# Tuning a nanobody against an Adlercreutzia RyR domain

An arginine on a target helix stood out at this site: it hydrogen-bonded to the backbone of two nanobody loops while other side chains packed against it. The target was a RyR domain-containing protein from Adlercreutzia, possibly just one domain of it.

Target: MLPFSYSCAAFTASEVECLAILEHRRWLRERQHAGWRYGVMKDVATKRSPYLVPWEELPDRAKEWNRSAVRSIPSLLASVNLAVVK

Starting nanobody: QVKLQESGGGLVQPGGSLRLSCASSVPISSFFFNGWYRQAPGKQRELVAGIILEVITLYADSVKGRFTISRDDAKNTVFLQMNSLTTEDTAVYYCNALTLDHGSYSDYWGQGTQVTVSS

The predicted pose of the binder on its target:
């Protein structure tokens, strides 16, 4: 694949936090559409997850998974060679 | 099971316009990424335009200002408006979507729709 021009400033800490919340909301919608509901323990057979909670109730380690996904956006875009428009 | 169906391709003269559609069998709001790729004869597939998290819009430099990606959540459809077409835009255009699940990616592709720009 021929590279395209790539221009993306690194996200600030507050931008990372905002986008991480949006990713969690996207994940919630996708899981709920697929029939998943809250459960104390993850159980694929019954479609239960302890992470099907509002952002404010999410454990710090799970919040960090969302933040890591956001921080990876520039690398993802570099692999597809696109410019980012905020 | 996620299915994507493209439509709107065809033959058009240079300077003309086309609008591509990609209908999804599931809500498009559930995707981390919705986008369009193209593959011209003798070339590798390249990303043309995309939307990440409904907030970040992407365009290849070669199409900026001429192409516009948009979405209609109520119709579960992603669009690519293509204006000021040139012969270099001739390609098969593919709809793509990605989902994320805490470290895993799943991607979905349409069958492709041919766009031919010829005088």

Every structure here, and every gain, loss or tie, was computed rather than measured. Nanobody numbering is sequential, and substitutions always refer to the nanobody. Each trial was compared with the best design so far, called the reference.

## Trial 1: F32R

With F32R present, the predicted hold on the target loosened sharply. In CDR1, F32 had packed against target R26 and I73, whereas the arginine variant yielded no reliable pose. Placing a positive charge beside another arginine and a hydrophobic residue was probably costly.

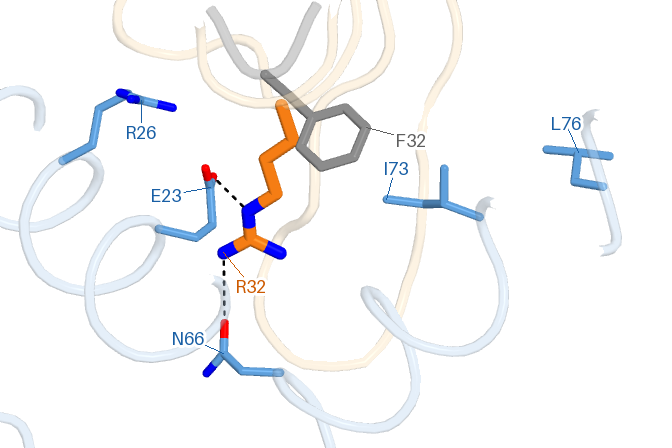
F32R near target E23, R26 and I73, with the old side chain gray, the new one orange and target residues blue. In every panel, a dashed line is a polar contact in that particular model; some don't hold up in repeat predictions, and the text doesn't count them.

## Trial 2: D101I

Following D101I, the complex showed impaired predicted binding. D101 in CDR3 had hydrogen-bonded to target W27. Isoleucine, whose side chain cannot accept such a bond, found no lasting contact. The pose shifted and nanobody S30 lost its packing on target E30, suggesting that the aspartate had helped position the binder.

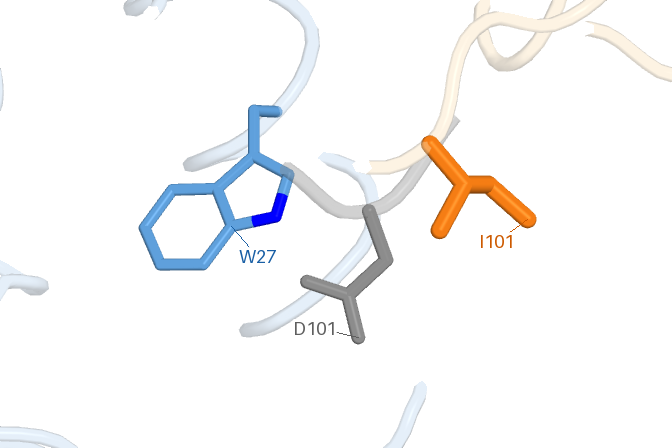
D101I beside target W27.

## Trial 3: S29G

In the S29G variant, modelled recognition of the target was essentially intact. The backbone hydrogen bond from this CDR1 position to target R29 gave way to marginal contact, and the pose moved. Nanobody R45 and W109 picked up packing on target V84, which may have compensated.

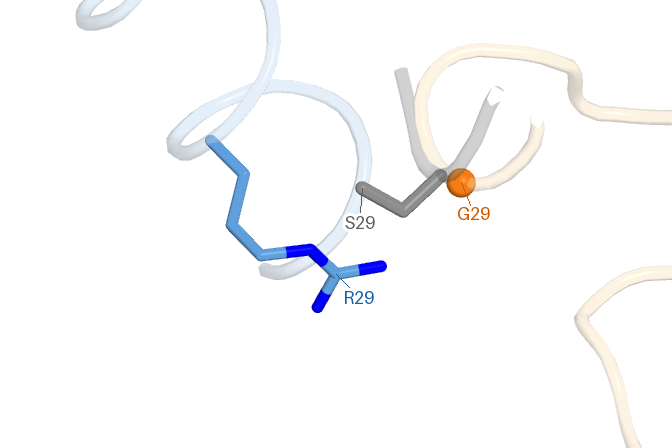
S29G beside target R29.

## Trial 4: S30E+H102M

With S30E+H102M, the reference was roughly matched as a predicted binder. The CDR1 glutamate kept the backbone bond to target R26 and packing on target E30, adding a hydrogen bond to target H33. In CDR3, methionine retained histidine's contact with target W65 but not W27. The pose shifted, and a gain may have masked a loss.

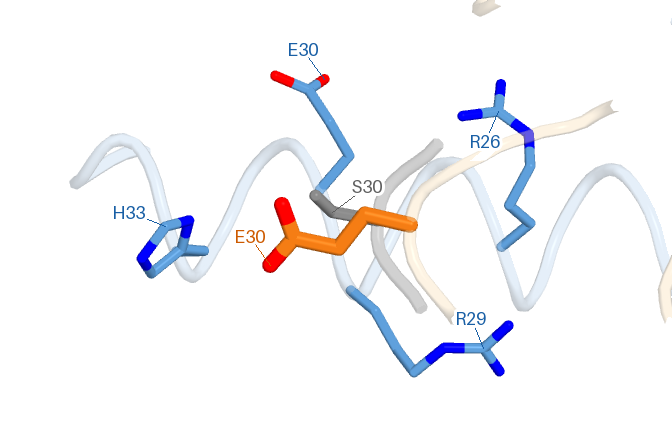
S30E among target R26, R29, E30 and H33.

## Trial 5: S29N

The computed consequence of S29N was stronger binding. Asparagine kept serine's backbone bond to target R29 and also packed against that arginine, a plausible benefit of its larger side chain. Nanobody Q44, R45 and W109 gained contacts at target V84 and V85, although V84 contacts had also appeared in unimproved variants. S29N entered the reference.

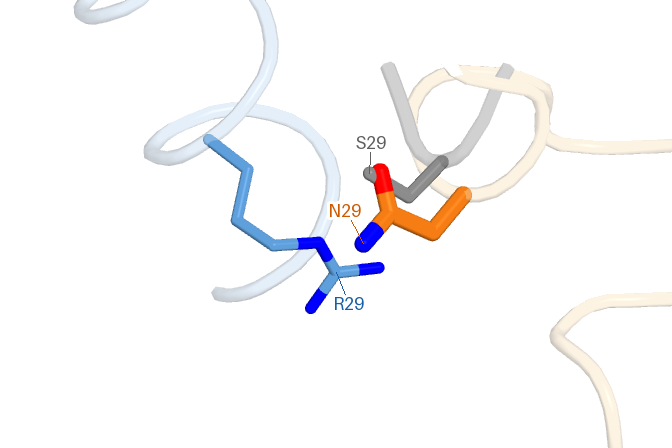
S29N next to target R29.

## Trial 6: I56M+T57I

Once I56M+T57I was in place, the predicted grip weakened. I56 in CDR2 had packed on target F4, F11 and L19, and methionine kept only the phenylalanines. Position 57 went from grazing target M1 and F4 to packing on M1. Losing L19 may have mattered, but the pair was not separated.

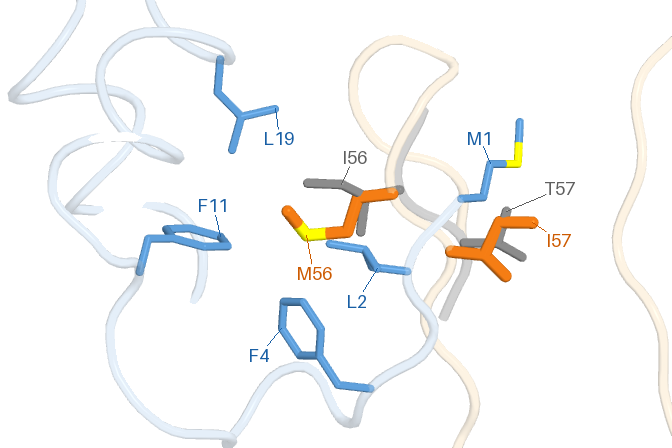
I56M+T57I near target M1, F4, F11 and L19.

## Trial 7: I56Q

After I56Q, modelled binding was severely impaired. Isoleucine's packing on target F4, F11 and L19 dwindled to glancing contact with F11, E15 and L19. A polar amide was probably a poor fit for this greasy patch, which helps explain why glutamine could not replace a branched hydrocarbon.

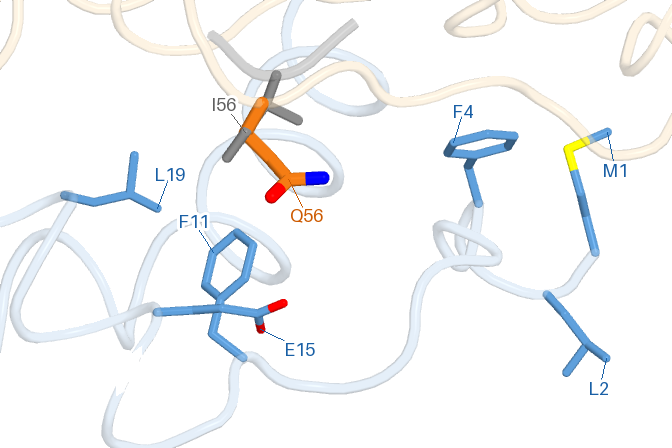
I56Q near target F4, F11, E15 and L19.

## Trial 8: L100N

The L100N variant was predicted to recognize the target better. Leucine in CDR3 had merely packed against target E23, whereas asparagine hydrogen-bonded to it and kept the backbone bond to target R26. Giving that carboxylate a donor likely helped. Nanobody H102 also gained packing on target Y51, while the contacts around target V80 were reshuffled. L100N joined S29N in the reference.

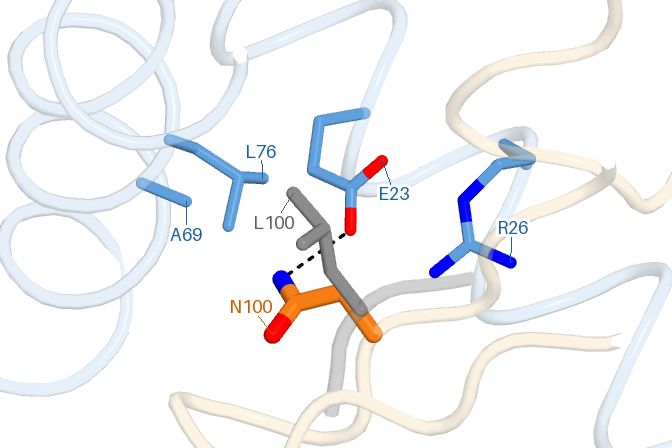
L100N near target E23 and R26.

## Trial 9: F33V

F33V drew about level with the reference in predicted binding. This CDR1 position traded packing on target L77 for packing on target I73, while nanobody L47 took up contact with L77. The smaller hydrophobic residue was apparently accommodated by local repacking, but it was not kept.

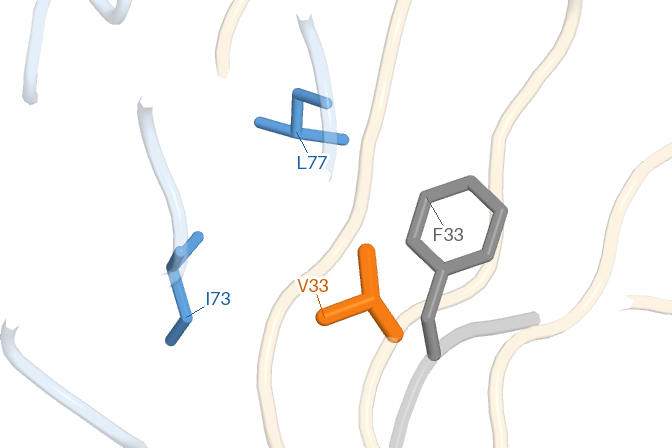
F33V near target I73 and L77.

## Trial 10: T57F

The modelled result of T57F was preserved binding. The CDR2 threonine had only brushed target Y6, and phenylalanine made no persistent contact. An aromatic ring presumably had little to offer without a surface to rest against.

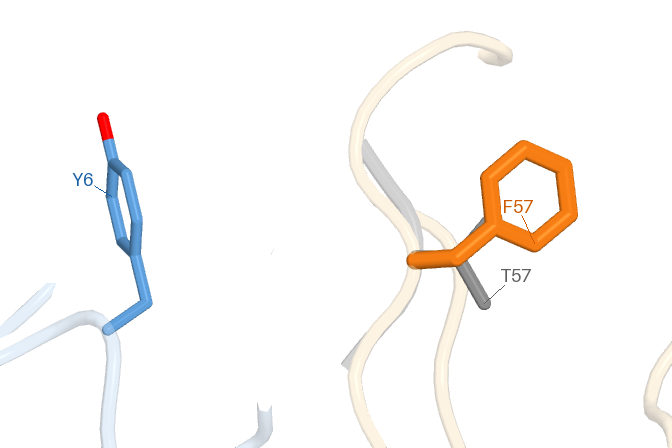
T57F near target Y6.

## Trial 11: S30L+Y105F

With S30L+Y105F present, the predicted hold tightened. Leucine in CDR1 kept the backbone bond to target R26 and extended serine's packing from target E30 to R29 and H33 as well. Even charged side chains offer carbon surfaces for such packing. In CDR3, phenylalanine rested on target L76 as tyrosine had. Neither substitution was tested alone, so credit went to the pair, and both were carried forward.

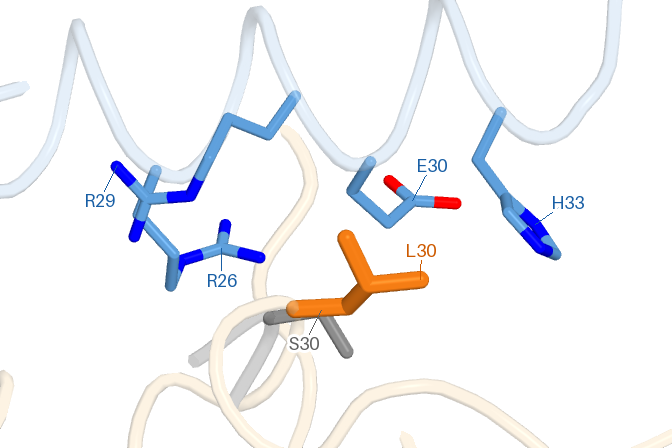
S30L among target R26, R29, E30 and H33.

## Trial 12: S106T

Following S106T, computed binding was about unchanged. Neither serine nor threonine at this CDR3 position made a consistent target contact, so the extra methyl group probably had nothing to act on.

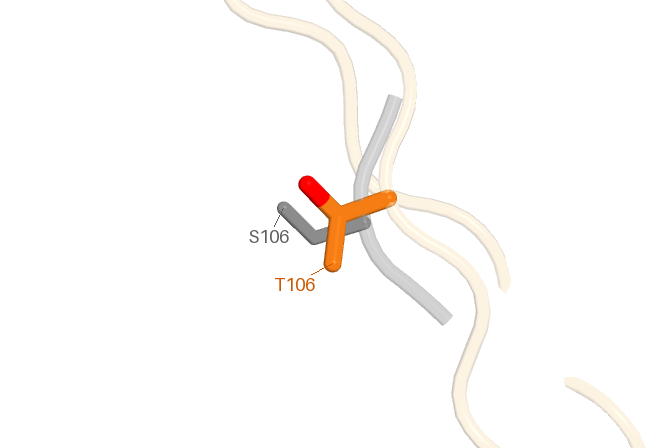
S106T, with no target residue close enough to be drawn.

## Trial 13: F105L

In the F105L variant, predicted recognition was much poorer. Phenylalanine had packed on target L76, but leucine only skimmed S72 and L76. The pose shifted, and nanobody N29 and V26 lost their contacts with target R29 and H33, respectively. Since both tyrosine and phenylalanine had packed here, the reach and flat face of a ring seemed important.

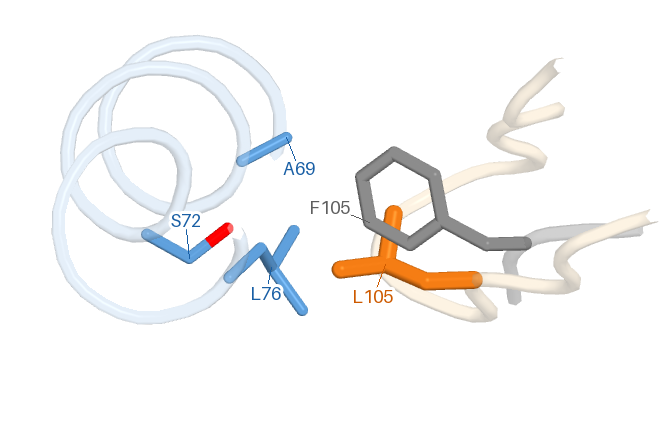
F105L near target A69, S72 and L76.

## Trial 14: L58Y

L58Y came out about even with the reference as a modelled binder. Tyrosine in CDR2 turned leucine's faint contact with target L77 into real packing, and nanobody I52 also reached L77 in a shifted pose. The contacts did not explain why this brought no gain.

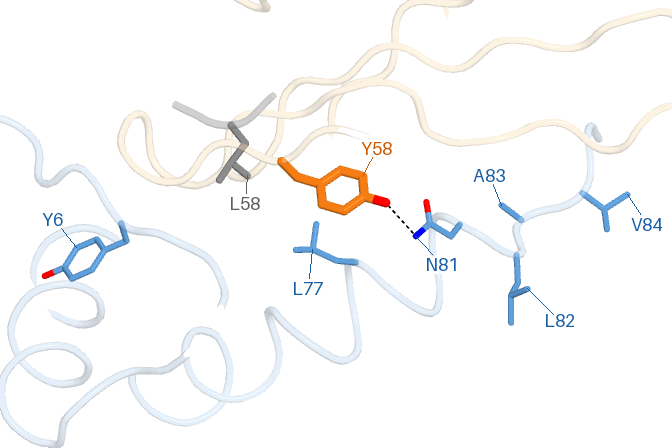
L58Y near target Y6, L77 and N81.

## Trial 15: V26I

The predicted consequence of V26I was maintained binding. Valine in CDR1 had packed on target H33, which isoleucine scarcely reached. As the pose shifted, nanobody Y37 gained a hydrogen bond to the target L77 backbone and packing on N81, possibly offsetting the loss.

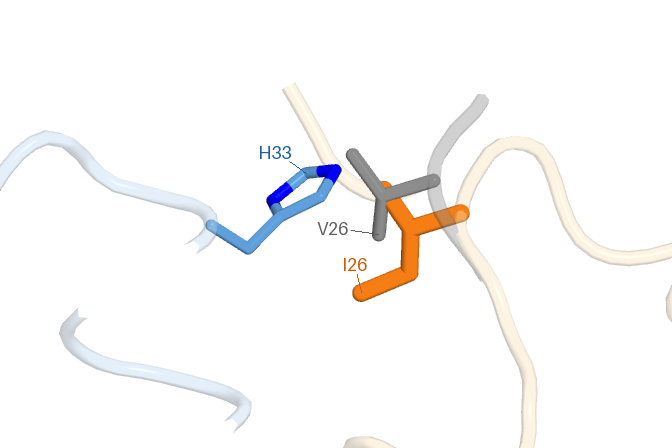
V26I beside target H33.

## Trial 16: T57Q+N100R

With T57Q+N100R in place, the computed hold loosened. Position 57, previously unengaged, gained a backbone-to-backbone bond with target V85. Arginine replaced asparagine's hydrogen bond to target E23 with a salt bridge and packing. It kept the backbone bond to target R26 but brought a like charge close to it, and nanobody H102 lost contact with target Y51. Repulsion may have outweighed the salt bridge, though neither substitution was isolated.

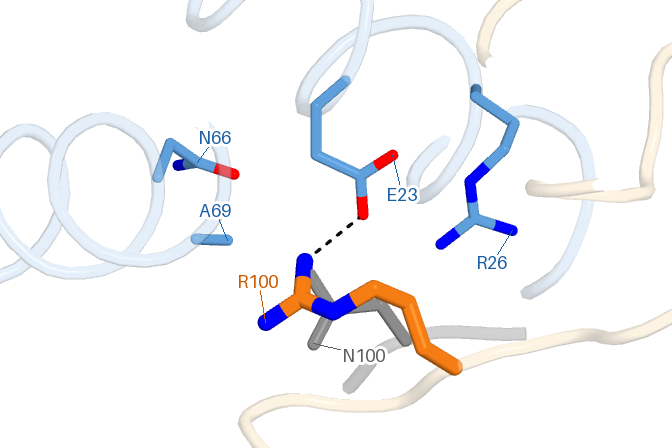
N100R near target E23 and R26.

## Trial 17: L30Y

After L30Y, the complex showed weaker predicted binding. Tyrosine kept the backbone bond to target R26 and packing on target E30 and H33, even adding a hydrogen bond to H33. However, leucine's packing on target R29 disappeared, as did nanobody V26's contact with H33. The rigid ring probably fitted this surface less well.

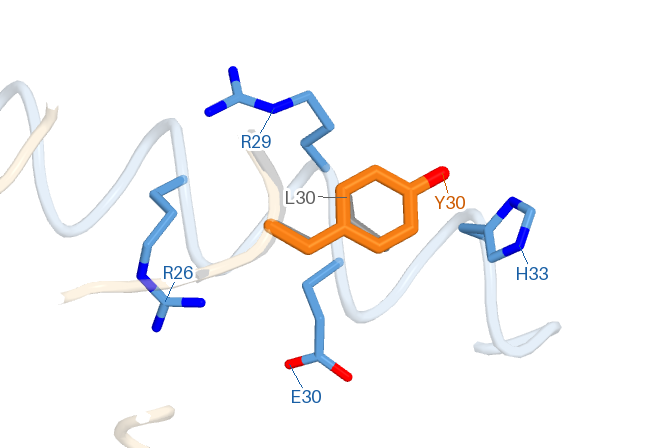
L30Y among target R26, R29, E30 and H33.

## Trial 18: I52H

For the I52H variant, modelled recognition was far poorer. Isoleucine in CDR2 had packed on target I73, and histidine touched both I73 and L19. Yet the pose shifted, separating nanobody N29 from target R29 and nanobody V26 from target H33. A polar ring between hydrophobic residues may have disturbed the whole fit.

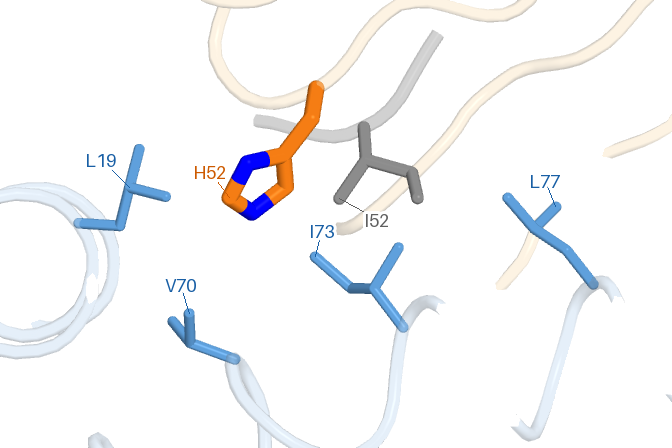
I52H near target L19, I73 and L77.

## What the target wants from a binder

The best design, from trial 11, carried S29N+S30L+L100N+Y105F. It was predicted to bind far better than the start, with a confidently modelled interface.

Final nanobody: QVKLQESGGGLVQPGGSLRLSCASSVPINLFFFNGWYRQAPGKQRELVAGIILEVITLYADSVKGRFTISRDDAKNTVFLQMNSLTTEDTAVYYCNALTNDHGSFSDYWGQGTQVTVSS

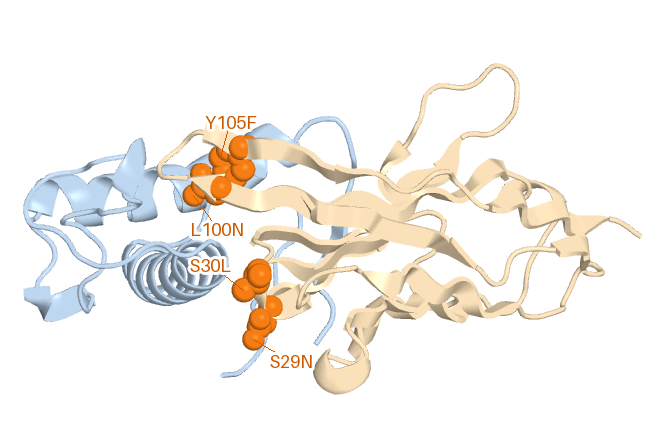
The final complex, with the target pale blue, the nanobody pale orange and side chains that differ from the start as orange spheres.

The predictions favor hydrophobic anchors on the nanobody: F32 against target E23, R26 and I73, I52 on target I73, I56 in the target's F4/F11/L19 patch, and an aromatic ring at 105 on target L76. Polar or charged replacements at 32, 52 and 56 are the clearest things to avoid, along with leucine at 105.

Around target R26, the models favor keeping the backbone bonds from nanobody positions 30 and 100. Position 100 suits a neutral donor to target E23, such as asparagine, while extra positive charge nearby looks risky. Nanobody D101 supplies an acceptor for target W27, and nanobody N29 and L30 both cover target R29, with leucine preferred over tyrosine at 30.

Nanobody L53, V55 and the E54 salt bridge to target R29 also lined the interface but went untested. Positions 26, 33, 57, 58 and 106 tolerated the single substitutions tried, without predicted benefit.